Side-chain substitutions in an antibody Fv against a bacterial Se/S carrier protein-like domain

A site where a nonpolar strand runs into a charged loop poses a mixed chemical problem: a binder must cover isoleucine and proline side chains while replacing the water around nearby basic groups and exposed backbone. The target here, a bacterial putative Se/S carrier protein-like domain-containing protein, presented such a site to an antibody Fv. None of these antibodies was made or assayed, and both structures and outcomes are predictions.

Target sequence: MKESYSVVIFYSTSAAIKTESLAKKVKLEVKLIPVPRHLSSDCGICLRFNSEDKQKIEEILKENKIEYENIYKI

Starting Fv: VH: EVQLVQSGAEVKKPGSSVKVSCKASGYSLDYYGISWVRQAPGQGLEWMGEIEHFIDAAYYAQKFQGRVTITADESTSTAYMELSSLRSEDTAVYYCARFSNGGYVLDYWGQGTLVTVSS VL: NFMLTQPHSVSESPGKTVTISCTRSSGSFEKHYVQWYQQRPGSAPTTVIYRGNKRPSGVPDRFSGSIDSSSNSASLTISGLKTEDEADYYCQSSDKELKVDVFGGGTKLTVL

Folding the sequences together gives this model.
Amino acid sequence: MKESYSVVIFYSTSAAIKTESLAKKVKLEVKLIPVPRHLSSDCGICLRFNSEDKQKIEEILKENKIEYENIYKI
Amino acid sequence: EVQLVQSGAEVKKPGSSVKVSCKASGYSLDYYGISWVRQAPGQGLEWMGEIEHFIDAAYYAQKFQGRVTITADESTSTAYMELSSLRSEDTAVYYCARFSNGGYVLDYWGQGTLVTVSS
Amino acid sequence: NFMLTQPHSVSESPGKTVTISCTRSSGSFEKHYVQWYQQRPGSAPTTVIYRGNKRPSGVPDRFSGSIDSSSNSASLTISGLKTEDEADYYCQSSDKELKVDVFGGGTKLTVL
């Protein structure tokens, strides 16, 4: 059995921290990590989440009007 | 203080494998990669590969693809590099080094592990 | 894959300035960055420049780095040379898409 991660790349550290807080509030397994070496970002951290939770993460971002650069599957 | 402490020197026969350990202290493996770099006697530095434990990813130089395996054990804060099918030209000092994603740099290095491959 | 080319050796007198070049065969240093490492005999390498021109804490400001995009080259410049600067110097850069790092062949600096 394999689990896969995805990451949300943000424009700011505050957006990453806010999204982590909101995701944990709804009991999603998330972690702030360094941006992986093959990805580019203005912000040096990103939010790692389980790829199966992508729709829930996208909903949080949309409902809270959090601007983000991209989501990548790892 | 950040430290990377490697396992001791090894003498190996051609065709065997070696596994070098790199124990990290003073920081968490969840926030930094670990690279492996070797240096044959009198030669330059050669990047072998890296693990980014925080996303369960390992990367390898094409030259070593298929012979090298880099892993990490979070519970012991230790990274490992295993090189198989050893040849005499694999005789080298093997370094581990911490990769800082923010600096995009190998900012702390282990003391090195001499691996000698001889018949 | 790409290559990094450095001169094999350079030498200069104490108090003078030396520049060590590093030419990248494909891709750019601005996108993929360049780092410089110093290695004294019998020791592990240490960082003197990262991300093209940044110095870690503790590295003297007589060490500087630059990039020339037109020639796709990077330079390490050491001014006010001291005998303690005698070492091997390696440039290093990455290919972010292929997720690999490459070192240059190294430059032996002799201070006479």
């Amino acid at each position: 059995m394999k689990e896969s991660y995805s990451v949300v790349i943000f424009y700011s550290t505050s957006a990453a921290i806010k999204t982590e807080s909101l995701a944990k509030k709804v009991k999603l397994e998330v972690k702030l990590i360094p941006v992986p070496r093959h990805l580019s970002s203005d912000c040096g951290i990103c939010l790692r989440f389980n790829s199966e939770d992508k729709q829930k993460i996208e909903e949080i971002l949309k409902e809270n009007k959090i601007e983000y650069e991209n989501i990548y599957k790892i | 203080e950040v430290q990377l402490v490697q396992s001791g020197a090894e003498v190996k026969k051609p065709g065997s494998s070696v596994k070098v350990s790199c124990k990290a202290s003073g920081y968490s493996l969840d926030y930094y990669g670990i690279s492996w770099v070797r240096q044959a006697p009198g030669q330059g530095l050669e990047w072998m590969g890296e693990i980014e434990h925080f996303i369960d990813a390992a990367y390898y130089a094409q030259k070593f693809q298929g012979r090298v395996t880099i892993t990490a054990d979070e519970s012991t804060s230790t990274a490992y590099m295993e090189l198989s099918s050893l040849r005499s030209e694999d005789t080298a000092v093997y370094y581990c080094a911490r990769f800082s994603n923010g600096g995009y740099v190998l900012d702390y290095w282990g003391q090195g592990t001499l691996v000698t491959v001889s018949s | 894959n790409f290559m990094l080319t450095q001169p094999h050796s350079v030498s200069e007198s104490p108090g003078k300035t030396v520049t060590i070049s590093c030419t990248r065969s494909s891709g750019s240093f601005e996108k993929h960055y360049v780092q410089w490492y110093q290695q004294r005999p019998g020791s592990a390498p240490t960082t003197v420049i990262y991300r093209g021109n940044k110095r870690p804490s503790g590295v003297p400001d007589r060490f500087s780095g630059s990039i020339d995009s037109s020639s796709n080259s990077a330079s390490l410049t050491i001014s006010g040379l001291k005998t303690e600067d005698e070492a091997d110097y390696y440039c290093q850069s990455s290919d972010k898409e292929l997720k690999v790092d490459v070192f240059g062949g190294g430059t032996k600096l002799t201070v006479l």

Residues were numbered sequentially along each chain, not by an antibody convention. In the starting model, heavy-chain CDR residues lay across target Lys31, Ile33, Pro34 and Pro36, while both antibody chains surrounded target Arg37 and the light chain reached target His38. Each mutant was compared with the reference, the best design up to that point, and its substitutions were carried forward only if it became the new reference.

With glutamine in place of heavy-chain Glu50, the first mutant scored above the starting design and became the reference. The CDR-H2 glutamate had formed a salt bridge with target Arg37; glutamine still lay against the arginine but hydrogen-bonded to it instead. Light-chain Ser94 also gained a hydrogen bond to that arginine, and light-chain Lys99 came to rest against it. With heavy-chain Glu52 and light-chain Asp101 nearby, a neutral amide may have eased the crowding of negative charge.

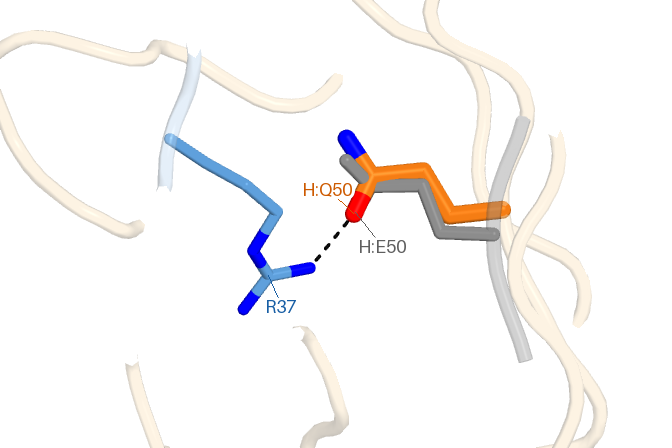
Glutamine in place of heavy-chain Glu50 beside target Arg37, with the old side chain gray, the new one orange and target residues blue. Throughout, dashed lines are the polar contacts of just the one model drawn; the text counts only contacts that most of the models share.

Leucine in place of heavy-chain Tyr31 scored about level with the reference and was not kept. The CDR-H1 tyrosine had rested on target Pro34, which leucine only grazed. Elsewhere, heavy-chain Glu74 gained a salt bridge to target Lys31, and heavy-chain Tyr104 a hydrogen bond to target Arg37. These may have offset the looser packing, or the ring may have contributed little.

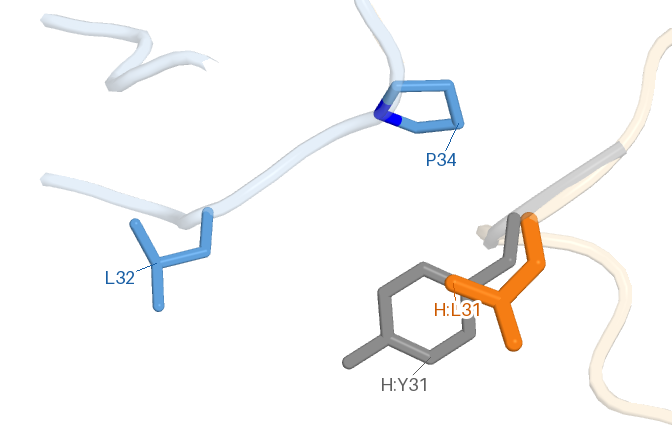
Leucine in place of heavy-chain Tyr31, with target Leu32 and Pro34.

Phenylalanine in place of light-chain Asp101 made the Fv far less likely to bind, by the model. This CDR-L3 aspartate had formed a salt bridge with target Arg37, and the mutant could not be placed reliably on the target. A bulky, uncharged ring probably deprived the enclosed arginine of a counter-charge it needed.

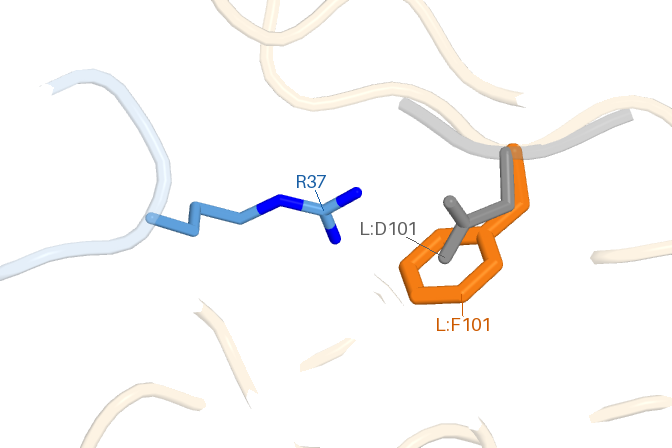
Phenylalanine in place of light-chain Asp101, overlaid on the reference pose beside target Arg37.

A mutant combining valine in place of heavy-chain Tyr59 with tryptophan in place of heavy-chain Tyr104 scored far below the reference. Both tyrosines, from CDR-H2 and CDR-H3 respectively, had lain against target Arg37, and the latter had hydrogen-bonded to its backbone. No dependable complex emerged. Shrinking one wall of the arginine's pocket while enlarging another may have spoiled its shape, but the two effects could not be separated.

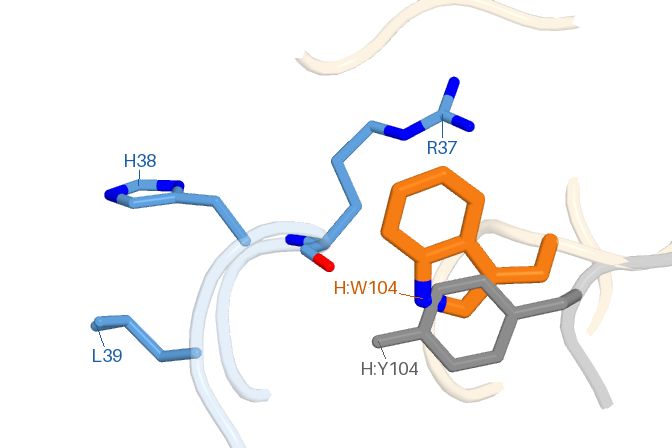
Tryptophan in place of heavy-chain Tyr104, overlaid on the reference pose with target Arg37, His38 and Leu39.

Threonine in place of heavy-chain Tyr31, together with proline in place of light-chain Asp101, left the Fv much less likely to bind, by the model. The original residues had supplied packing on target Pro34 and the salt bridge to target Arg37, and the mutant's orientation was uncertain. The earlier single substitutions made loss of the aspartate the likelier cause, although neither threonine nor proline was examined alone.

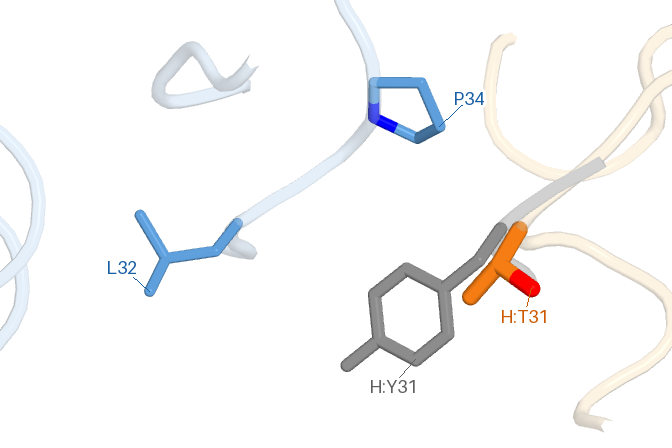
Threonine in place of heavy-chain Tyr31, overlaid on the reference pose with target Leu32 and Pro34.

Serine in place of heavy-chain Tyr104 scored far below the reference. The tyrosine had both flanked target Arg37 and hydrogen-bonded to its backbone, and without it the model found no convincing arrangement. Serine retained a hydroxyl, but presumably lacked the reach and the broad aromatic face needed here.

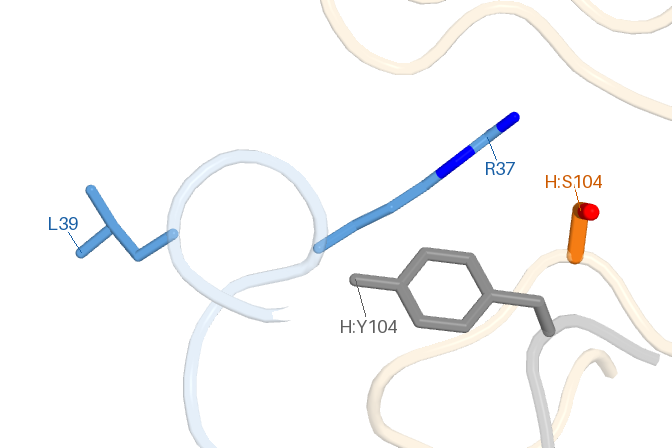
Serine in place of heavy-chain Tyr104, with target Arg37 and Leu39.

With leucine in place of heavy-chain Phe54, the Fv scored far below the reference. The CDR-H2 phenylalanine had covered target Ile33 and Pro34 while its backbone hydrogen-bonded to target Arg48. The mutant had no well-defined binding mode, which suggested that hydrophobicity alone could not stand in for the size and flatness of the ring.

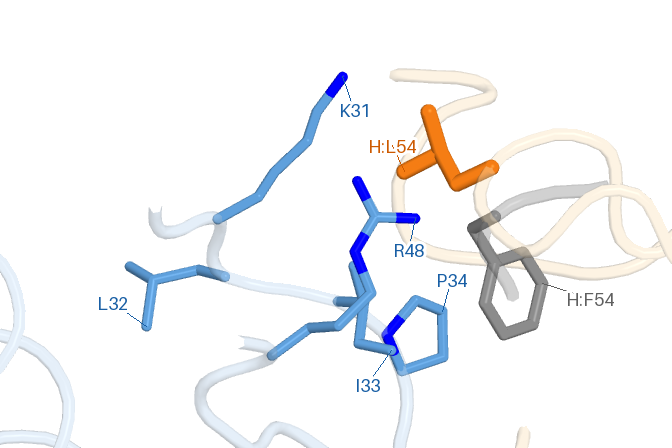
Leucine in place of heavy-chain Phe54, with target Lys31, Leu32, Ile33, Pro34 and Arg48.

Asparagine in place of light-chain His32 made binding more likely, by the model, and joined heavy-chain Gln50 in the new reference. Neither residue at this CDR-L1 position touched the target consistently. Heavy-chain Tyr104 gained a hydrogen bond to target Arg37, while light-chain Ser94 lost its own. An indirect adjustment of the neighboring loops was possible, but the contacts did not explain the gain.

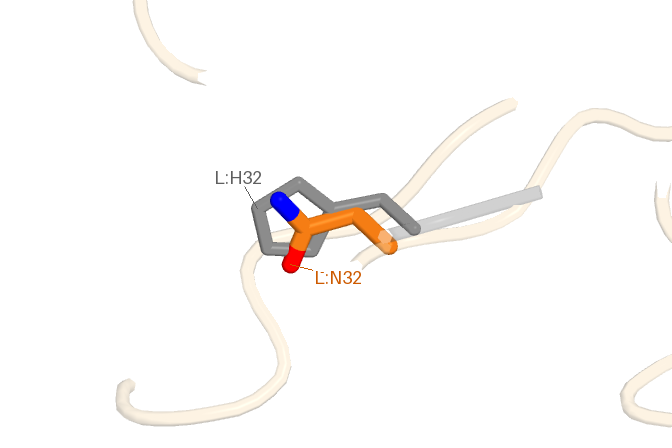
Asparagine in place of light-chain His32, with no target residue near enough to be drawn.

Phenylalanine in place of heavy-chain Asn101 scored far below the reference. The CDR-H3 asparagine had touched target Pro34 and hydrogen-bonded to the backbone of target Val35. Phenylalanine spread over target Pro34, Pro36 and Arg37 but could not make that bond. Light-chain Ser94 regained its hydrogen bond to the arginine, whereas heavy-chain Glu52 lost its bond to the arginine's backbone and light-chain Lys99 its packing against that residue. Wider nonpolar contact apparently did not repay the lost backbone bonds.

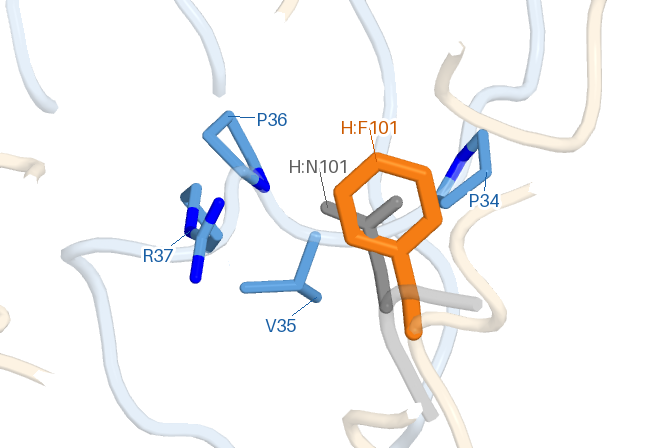
Phenylalanine in place of heavy-chain Asn101, with target Pro34, Val35, Pro36 and Arg37.

Methionine in place of heavy-chain Ile55 gave a mutant far less likely to bind, by the model. Both side chains met target Pro36 and Ile74 from CDR-H2. However, heavy-chain Asp30 no longer packed against target Lys31, and the backbone of heavy-chain Phe54 lost its hydrogen bond to target Arg48. The compact, branched isoleucine may have seated the loop in a way that flexible methionine did not.

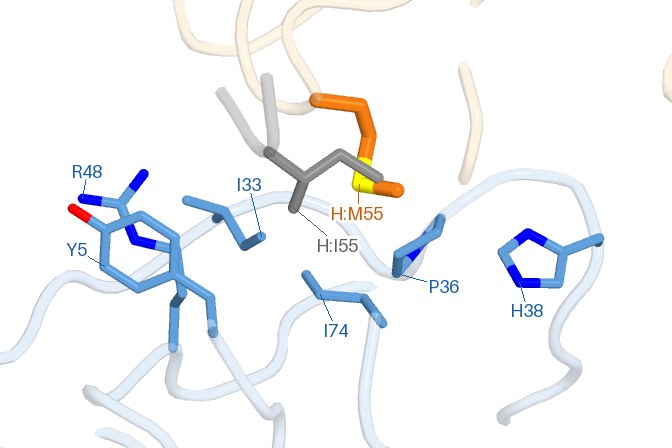
Methionine in place of heavy-chain Ile55, with target residues including Pro36, Arg48 and Ile74.

A mutant pairing methionine in place of heavy-chain Ile55 with tyrosine in place of light-chain Ser94 also scored far below the reference. Methionine again met target Pro36 and Ile74, and the CDR-L3 tyrosine pressed against target Arg37 and His38, where serine had only brushed the arginine. Heavy-chain Gln50 and Glu52 lost their packing on that arginine, and the latter its bond to the backbone. The ring may have displaced these partners, though methionine alone had already been very costly.

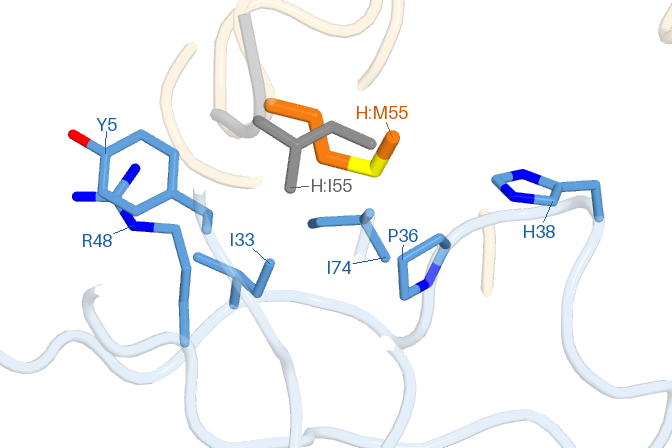
Methionine in place of heavy-chain Ile55 in the double mutant, with target residues including Pro36, His38 and Ile74.

Serine in place of heavy-chain Tyr104, now alongside light-chain Asn32, again made binding far less likely, by the model. In this reference the tyrosine had hydrogen-bonded to both the side chain and the backbone of target Arg37 while lying against it. The mutant once more had no trustworthy placement, consistent with a need for the tyrosine in both backgrounds.

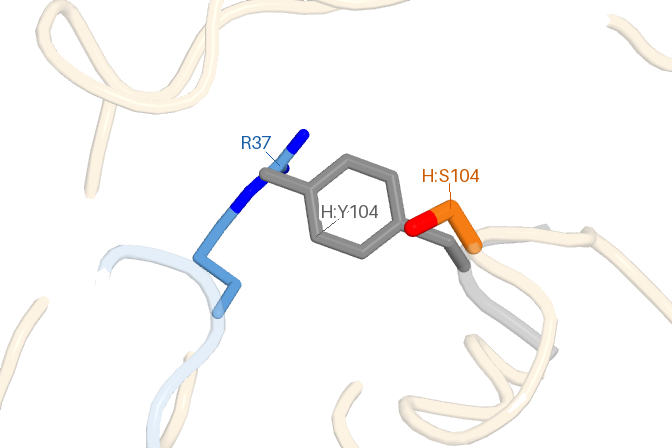
Serine in place of heavy-chain Tyr104, beside target Arg37.

Phenylalanine in place of heavy-chain Leu29, combined with methionine in place of heavy-chain Tyr31, scored above the reference, and both CDR-H1 substitutions were carried forward. Heavy-chain position 29 made no persistent target contact before or after. Methionine kept the tyrosine's contact with target Pro34 and extended it to target Ile33. A long, pliable nonpolar chain may have fitted this strand better, or phenylalanine may have supported the loop from within; neither could be credited alone.

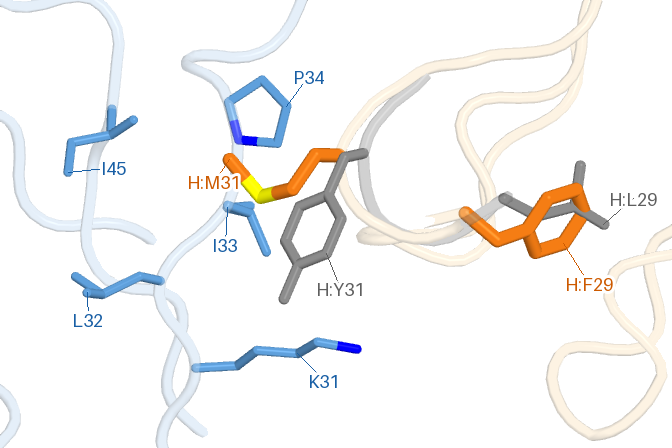
Methionine in place of heavy-chain Tyr31 and phenylalanine in place of heavy-chain Leu29, with target residues including Ile33, Pro34 and Ile45.

With threonine in place of heavy-chain Asp30, the Fv was about as likely to bind, by the model, and the reference stood. Threonine stayed against target Lys31 but gave up the CDR-H1 aspartate's salt bridge. That ion pair seemed dispensable, perhaps because heavy-chain Glu74 in the framework also paired with the lysine.

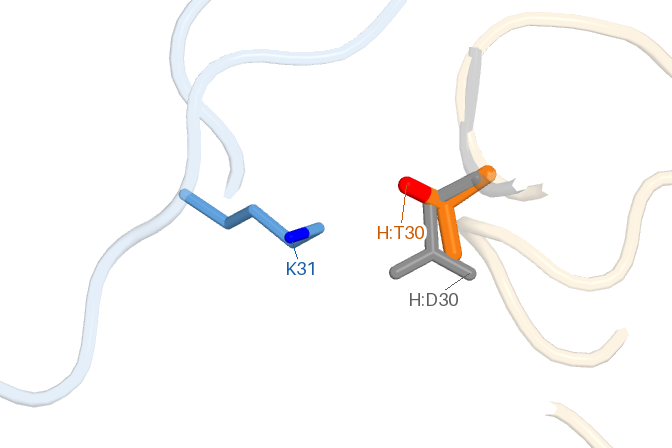
Threonine in place of heavy-chain Asp30, beside target Lys31.

Tyrosine in place of heavy-chain Gln50 scored far below the reference. It exchanged the glutamine's hydrogen bond to target Arg37 for packing. The arginine also lost its contacts with heavy-chain Tyr59 and light-chain Lys99, and its side-chain hydrogen bond with heavy-chain Tyr104. The ring was probably too large for an already well-filled pocket.

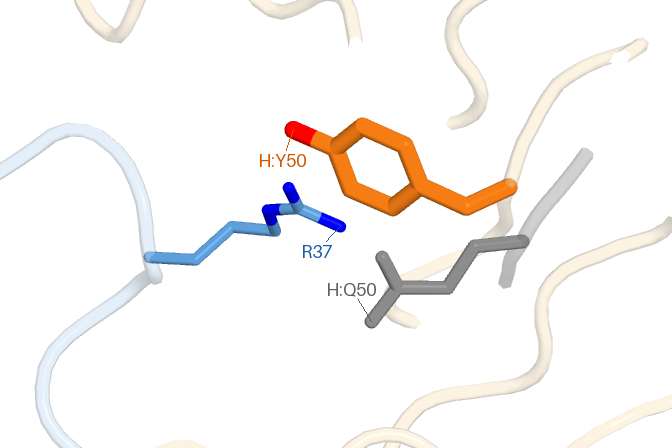
Tyrosine in place of heavy-chain Gln50, beside target Arg37.

Glutamine in place of light-chain Asp101 left the mutant far less likely to bind, by the model. A neutral amide could not reproduce the salt bridge to target Arg37, and no reliable complex was predicted. Since polar glutamine fared poorly just as phenylalanine had, the position appeared to need the aspartate's charge, and possibly its short length.

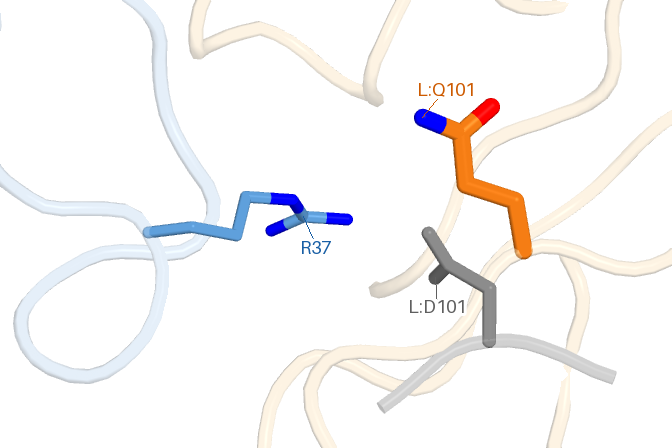
Glutamine in place of light-chain Asp101, beside target Arg37.

The best design overall carried heavy-chain Phe29, Met31 and Gln50 with light-chain Asn32. It scored far above the starting Fv, and its interface was predicted with confidence. In that interface, heavy-chain Asp56 also formed a salt bridge with target Lys2 and lay against target Tyr5.

Final Fv: VH: EVQLVQSGAEVKKPGSSVKVSCKASGYSFDMYGISWVRQAPGQGLEWMGQIEHFIDAAYYAQKFQGRVTITADESTSTAYMELSSLRSEDTAVYYCARFSNGGYVLDYWGQGTLVTVSS VL: NFMLTQPHSVSESPGKTVTISCTRSSGSFEKNYVQWYQQRPGSAPTTVIYRGNKRPSGVPDRFSGSIDSSSNSASLTISGLKTEDEADYYCQSSDKELKVDVFGGGTKLTVL

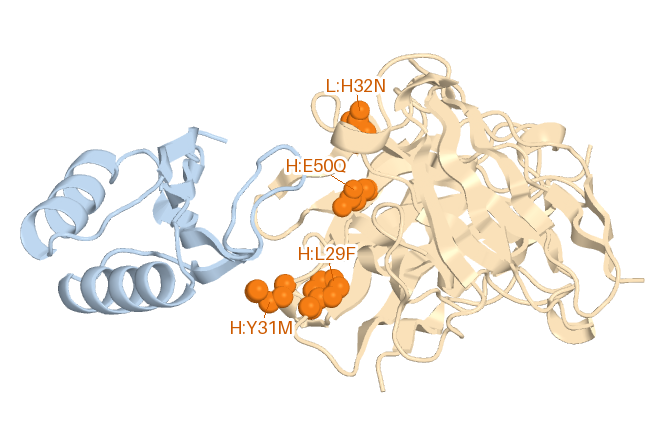
The whole final complex, with the target pale blue, the Fv pale orange and side chains that differ from the start as orange spheres.

Above all, the predictions favored a closely fitted pocket for target Arg37, with aspartate at light-chain 101, tyrosine at heavy-chain 104 and a neutral amide at heavy-chain 50. Heavy-chain Glu52, Tyr59 and Phe99 also lined it, though none was varied alone. Along the nonpolar stretch, the predictions favored an aromatic ring at heavy-chain 54, branched isoleucine at heavy-chain 55 and an asparagine at heavy-chain 101 able to bond to the target backbone. Heavy-chain 30 and 31 were more tolerant, with methionine at 31 favored alongside phenylalanine at 29. The predictions disfavored removing the arginine's light-chain counter-charge, crowding its pocket with new rings, and trading backbone hydrogen bonds for nonpolar bulk.